Variants of a minibinder against the BRCT domain of human Pescadillo homolog

Target, the Pescadillo homolog BRCT domain: KHKKLFEGLKFFLNREVPREALAFIIRSFGGEVSWDKSLCIGATYDVTDSRITHQIVDRPGQQTSVIGRCYVQPQWVFDSVNARLLLPVAEYFS

Starting binder: MSRTQRLKKIMFDSAKMIMGPRFDEKRLDRKLKKLFDALEAIPDEDLEAQERIERKIEDALIEEIN

Modelled complex:
């Protein structure tokens, strides 16, 4: 039922986030997900992919922002799944 | 803890969060046993084979969640 929560969304996981759990959860709800290939195999796109809609980061303000890309902490993903809806990103910084 | 058991813990903890009361560890263990056994048998250095089986485990578990 909620398998489409993240459909159409394309995630990139920064270093230091819980990659295995996030990747599983994101895919369970229809999203695409990748990470830096040097970190682990199975990566399918890099941080430079302009189609990325969400980048999962562990700390606010530590990266160069791409216009139009949401930068949120892992908790946004977990909380949105628990709520079965995409929560506003402001409390998770974007 | 073996790499297989670590992955299983991560995936089952995530599935439990998603499924809530529907989560049945023993049922999932039985359904996924052959895949977890296959993953454990793959040599640690064969990362591509590991990734292939891990993807199958993920897909099977996603089917159970939906």
């Amino acid at each position: 039922k909620h398998k489409k929560l993240f459909e159409g969304l394309k995630f990139f996981l920064n270093r230091e986030v819980p990659r295995e759990a996030l990747a599983f959860i994101i895919r369970s709800f229809g999203g695409e997900v990748s990470w830096d290939k040097s970190l682990c195999i199975g990566a399918t796109y890099d941080v430079t992919d302009s189609r990325i809609t969400h980048q999962i980061v562990d700390r606010p303000g530590q990266q160069t922002s791409v216009i139009g890309r949401c930068y949120v902490q892992p908790q946004w993903v977990f909380d949105s799944v628990n709520a079965r809806l995409l929560l506003p990103v402001a409390e998770y910084f974007s | 803890m073996s790499r297989t058991q670590r992955l299983k813990k991560i995936m089952f903890d995530s599935a439990k969060m998603i499924m809530g009361p529907r989560f049945d560890e023993k049922r999932l263990d039985r359904k996924l046993k052959k895949l977890f056994d296959a993953l454990e048998a793959i040599p640690d250095e064969d990362l591509e084979a590991q990734e292939r089986i891990e993807r199958k485990i993920e897909d099977a578990l996603i089917e159970e969640i939906n």

Every structure and outcome below was predicted by computer, and none was measured in an experiment.

1. The first mutant made two changes to the starting binder, S14→I and I62→L. S14, in helix 1, lay against target F24 and I25, while I62, in helix 3, touched target F24, R27 and S28. The modelled interaction became far weaker. Both new residues kept those partners, but binder R6 lost its salt bridge to target E20, and binder M17 left target I25. Extra bulk at position 14 may have displaced helix 1.

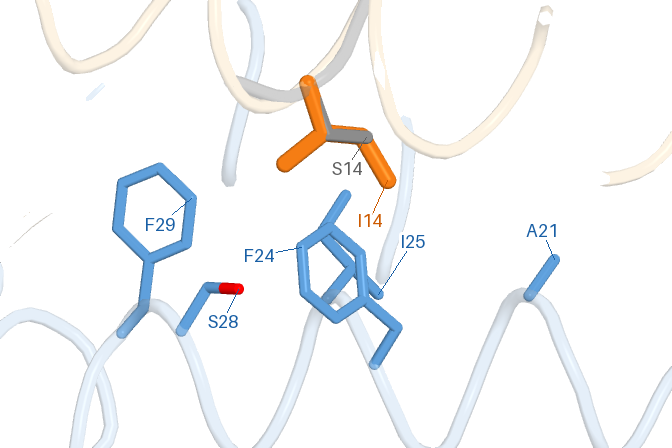
S14→I near target A21, F24, I25, S28 and F29, with the old binder laid onto the new pose (old side chain gray, new one orange, target residues blue). In every panel, a dashed line is a polar contact in that particular model; the text follows the consensus of the predictions, so the two can differ.

2. S14→L was paired with E48→W, at a helix 3 position that only grazed target I41. This mutant was predicted to bind far worse than the start. It could not be placed reliably on the target, though a second loss with a larger residue 14 suggested limited room beside target F24 and I25.

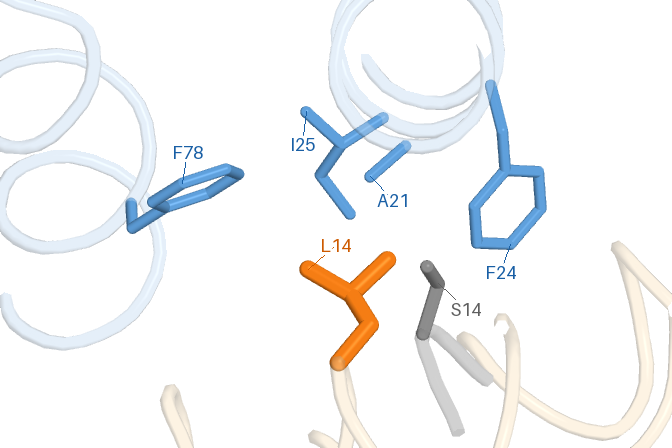
S14→L with target A21, F24, I25 and F78.

3. M17→T replaced a helix 1 residue resting on target I25, and I62→S replaced the isoleucine spanning target F24, R27 and S28. The pair was predicted to be beneficial and became the running best. T17 only brushed target N82, but S62 hydrogen-bonded to target S28, and binder N66 gained a hydrogen bond to the backbone of target K3. A small hydroxyl side chain plausibly suited the polar S28 and let the end of helix 3 settle closer.

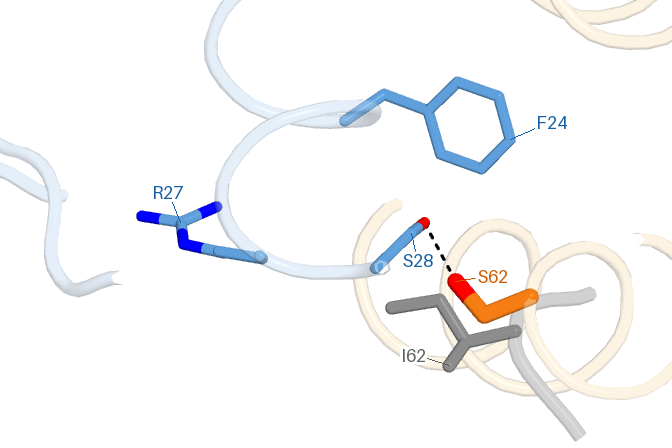
I62→S with target F24, R27 and S28.

4. Next came S62→R and N66→Y. S62 had hydrogen-bonded to target S28, and N66, the binder's last residue, to the target backbone at K3 and S28. Predicted binding fell far below that of the running best. No dependable pose emerged, but two large side chains may have been unable to replace those short-range polar contacts.

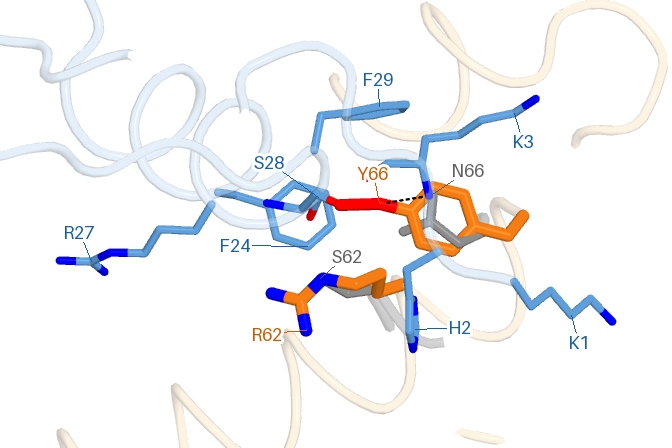
S62→R and N66→Y with target K1, H2, K3, F24, R27, S28 and F29.

5. N66→Y was tried with E51→V, at a helix 3 site touching target I41. The combination was predicted to be strongly deleterious. V51 still met I41, whereas Y66 lay against target K4 without the asparagine's hydrogen bonds, and binder R55 came off target R27. The aromatic ring may have fitted the terminal site poorly, although V51 could share the blame.

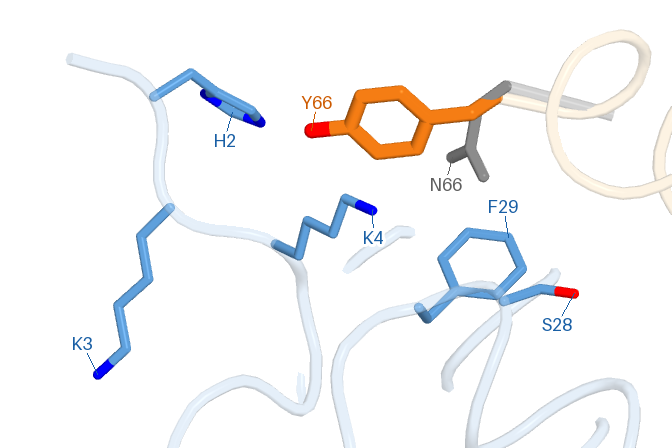
N66→Y with target H2, K3, K4, S28 and F29.

6. This mutant combined T17→E, E51→M and S62→Q, replacing a faint contact with target N82, a contact with target I41 and the hydrogen bond to target S28. The modelled interaction weakened sharply. The binder's placement was too uncertain for contacts to explain why.

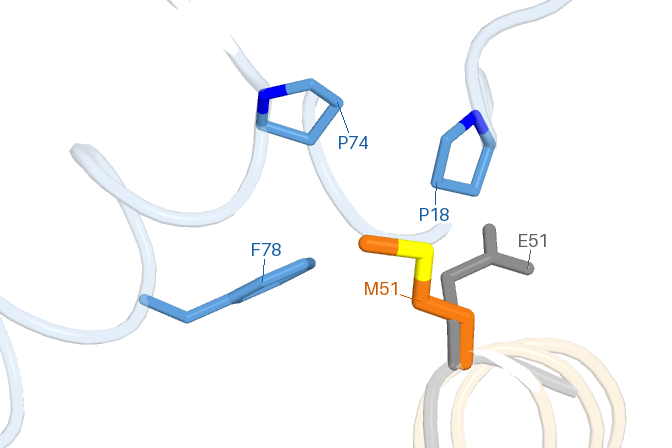
E51→M with target P18, P74 and F78, the old binder laid onto the new pose.

7. T17→M and S62→I restored the starting residues near target N82 and S28, while L47→E altered a helix 3 leucine touching target I41. The mutant was predicted to bind worse. M17 reached target I25 and N82, E47 stayed on I41, and I62 again covered target F24, R27 and S28. However, the hydrogen bonds from binder 62 to S28 and from binder N66 to target K3 were gone, suggesting that added nonpolar contact did not repay their loss.

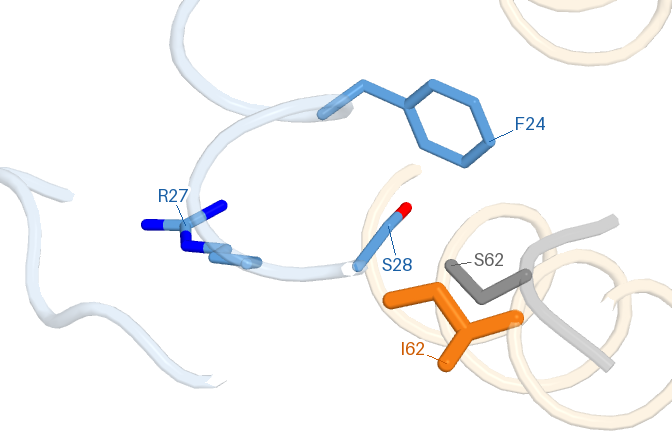
S62→I with target F24, R27 and S28.

8. R55→E reversed the charge of a helix 3 arginine lying against the likewise positive target R27, and S62→I removed the hydroxyl bonded to target S28. Together they were predicted to be highly deleterious. A glutamate might have been expected to attract R27, but there was no reliable pose to show it. Losing the serine, the arginine's packing or both may have mattered more.

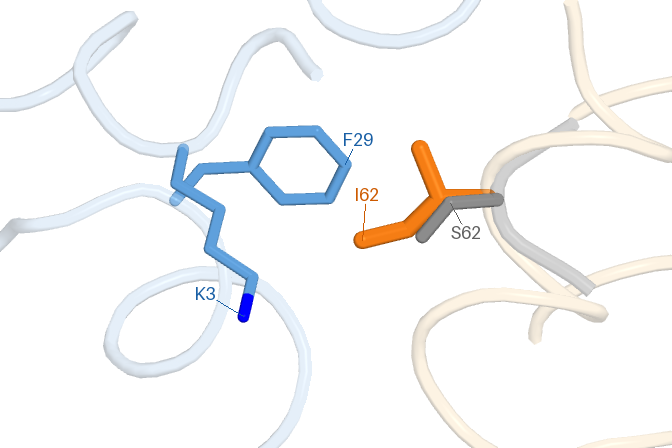
S62→I with target K3 and F29, the old binder laid onto the new pose.

9. E25→K in binder helix 2 and A49→L in helix 3 changed residues with no lasting target contact. The modelled interaction got weaker. Neither new residue engaged the target, yet binder R6 lost its salt bridge to target E20, and binder I18 its backbone hydrogen bond to target R84. Any effect was presumably indirect, since local contacts did not explain it.

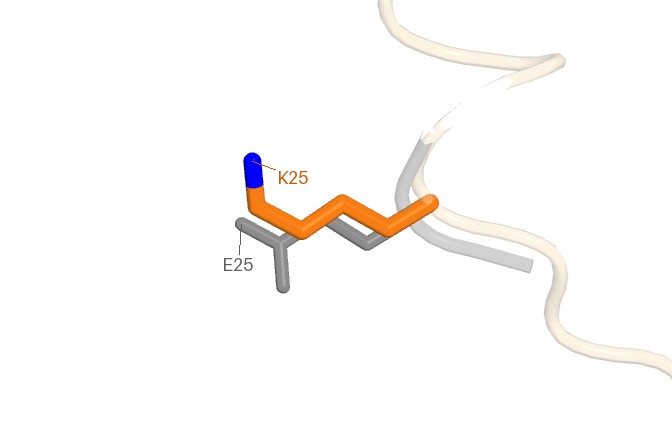
E25→K, with no target residue close enough to draw.

10. A15→D and I18→W both lay in helix 1. A15 had skimmed target F24, while I18 had nestled against target I25, F29 and V81 and made a backbone hydrogen bond to target R84. Binding was predicted to be far worse. The binder shifted: D15 had no stable partner, and W18 met target I25 and F78, its backbone bonding to that of target N82. Binder S14 lost its packing and S62 its hydrogen bond. Tryptophan was probably too large for the isoleucine's niche, though the new charge may also have contributed.

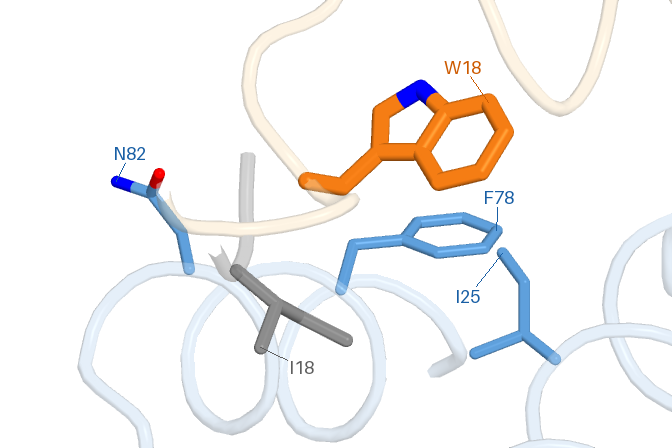
I18→W with target I25, F78 and N82, the old binder laid onto the new pose.

11. A49→L, away from the interface, was combined with S62→I, at the hydrogen-bonding partner of target S28. The computed interaction was much weaker, and no trustworthy pose was found. Every mutant that restored I62 had lost ground, which pointed to the serine's value without isolating it.

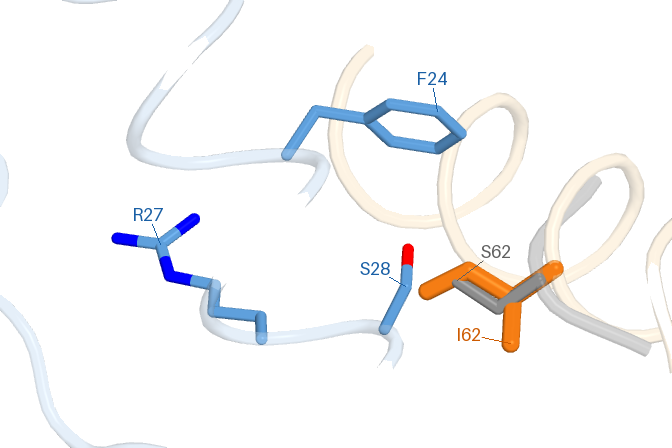
S62→I with target F24, R27 and S28.

12. T17→M replaced the threonine that brushed target N82, and E54→K changed a helix 3 residue with no consistent target partner. This mutant was predicted to bind slightly better and became the running best. M17 now rested on target F78, while K54 made no lasting contact and binder N66 lost its hydrogen bond to target K3. The longer nonpolar side chain, or less negative charge near target E20, might explain the small gain.

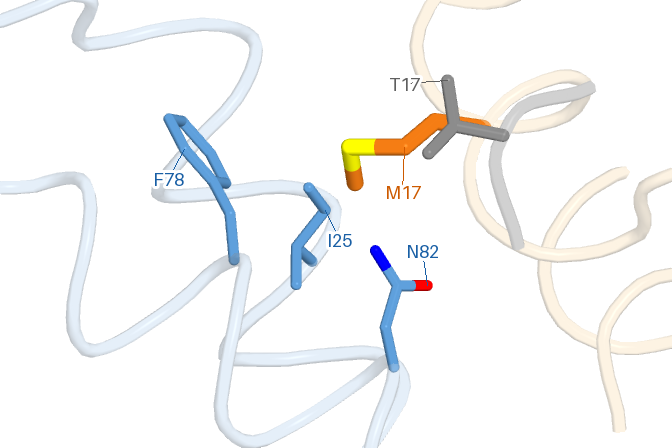
T17→M with target I25, F78 and N82.

13. I65→K and N66→S altered the binder's C-terminal end, where I65 had touched target F24 and F29, and N66 had touched target K3 and hydrogen-bonded to the backbone of target S28. The changes were predicted to be deleterious. K65 took over that bond and met target K3 and F29, but left F24, while S66 scarcely reached target R84. Giving up nonpolar cover on F24 was a plausible cost.

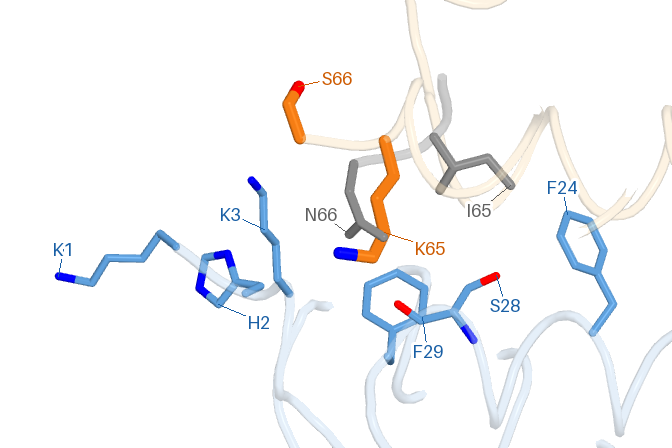
I65→K and N66→S with target K1, H2, K3, F24, S28 and F29.

14. E58→M came with S62→Q in helix 3. E58 had lain against target F24 and formed a salt bridge with target R27, one turn from the bond between S62 and target S28. Predicted binding declined. Q62 preserved the hydrogen bond and M58 touched target E20 and F24, but the salt bridge disappeared. That charge pair probably mattered, although glutamine's greater length may also have hurt.

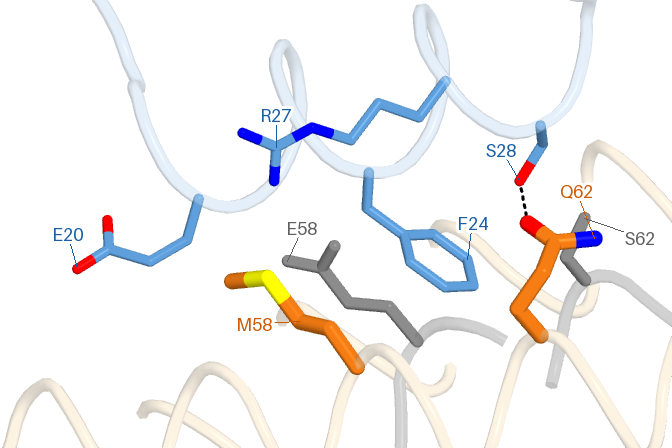
E58→M and S62→Q with target E20, F24, R27 and S28.

15. L7→F, A49→L and I65→V were made together. L7, in helix 1, had hardly reached target E20, A49 had no steady partner, and I65 had touched target F24 and F29. The modelled interaction got stronger, and all three changes entered the running best. F7 and binder M11 both lay against E20, V65 kept F24, and L49 stayed off the target. Fuller packing of helix 1 may have helped, but no single change could be credited.

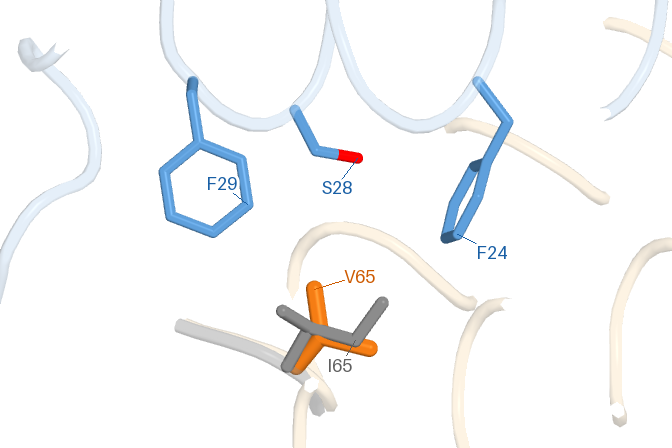
I65→V with target F24, S28 and F29.

16. L47→E changed a leucine now only grazing target I41, and K54→N a lysine that by now formed a salt bridge with target E20. The pair was predicted to be neutral and was not kept. E47 remained marginal and N54 lost the bridge. Either that bridge added little, or new contacts of binder M17 with target I25 and V81 compensated.

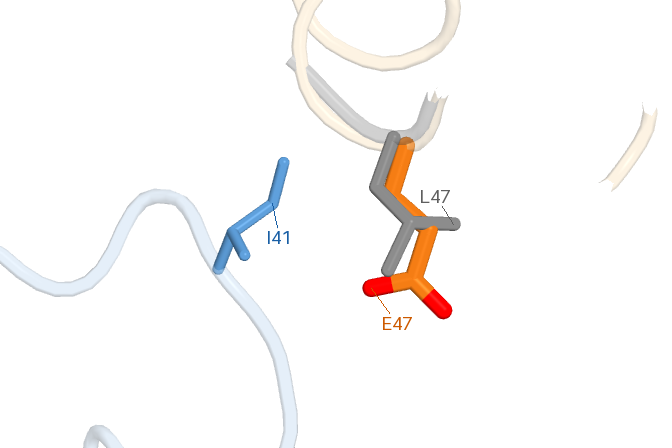
L47→E with target I41.

17. R55→Y replaced the arginine against target R27, and N66→V the asparagine that touched target K3 and bonded to the backbone of target S28. Predicted binding was about the same, so the running best stood. Y55 lay on R27 without the charge repulsion. V66 touched target K3, S28 and F29 and made a backbone hydrogen bond to target K1, apparently exchanging one workable set of contacts for another.

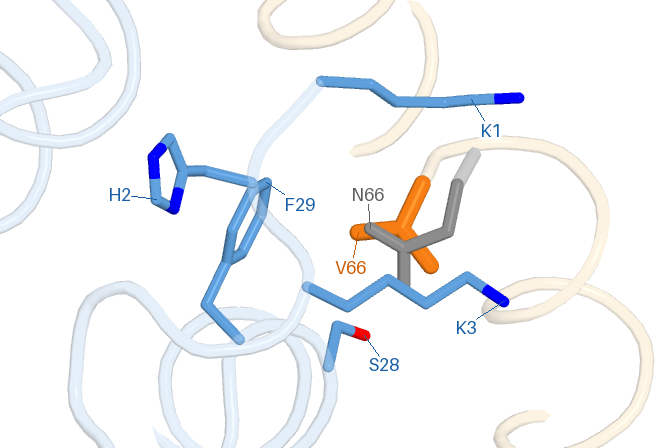
N66→V with target K1, H2, K3, S28 and F29.

18. S14→Y, at the serine against target F24 and I25, was joined by L47→E, on the fringe of target I41. The mutant was predicted to bind worse. Y14 additionally reached target A21 and F78, but binder I10, M17 and V65 lost their respective contacts with target E20, F78 and F24. Since E47 stayed peripheral and had appeared in a neutral mutant, crowding by the tyrosine seemed the likelier cause.

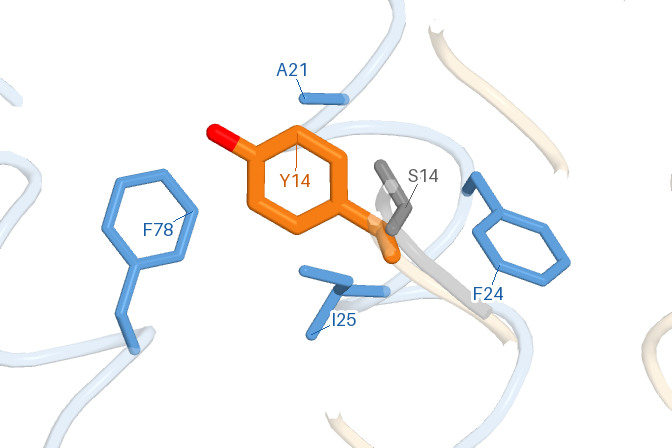
S14→Y with target A21, F24, I25 and F78.

The best design overall was mutant 15, which was predicted to bind far better than the start. It carried L7→F, A49→L, E54→K, I62→S and I65→V, with position 17 back at methionine.

Final binder: MSRTQRFKKIMFDSAKMIMGPRFDEKRLDRKLKKLFDALEAIPDEDLELQERIKRKIEDALSEEVN

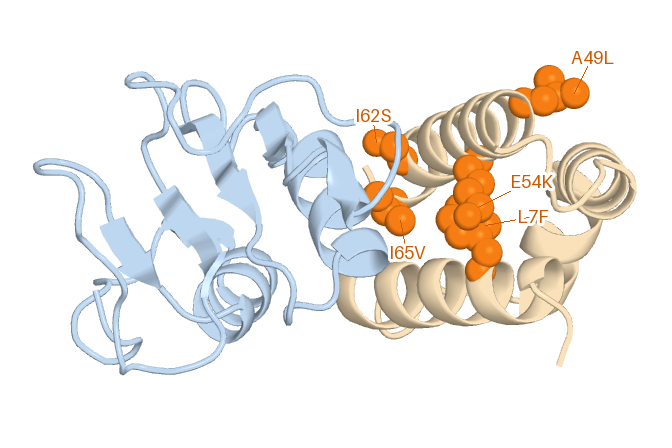
The whole final complex, with the target pale blue, the binder pale orange and side chains that differ from the start as orange spheres.

The predictions favored a binder whose helices 1 and 3 enclosed target F24, using M11, S14, E58, L61 and V65. Along helix 1, the best design placed nonpolar residues at 7, 10 and 11 against target E20, a small serine at 14, methionine at 17 on target F78, and isoleucine at 18 on target F29, with a backbone bond to target R84. Along helix 3, the preferred residues were glutamate at 58 to pair with target R27, serine at 62 to hydrogen-bond to target S28, and a compact nonpolar side chain at 65. Binder positions 47, 54, 55 and 66 tolerated some substitutions.

The predictions argued against bulky residues at binder 14 and 62, tryptophan at 18, lysine at 65, tyrosine at 66 and loss of the charge at 58, although each was tested only alongside other changes. On this surface, a side chain that touched more of the target often went with weaker predicted binding when other binder residues lost their own contacts.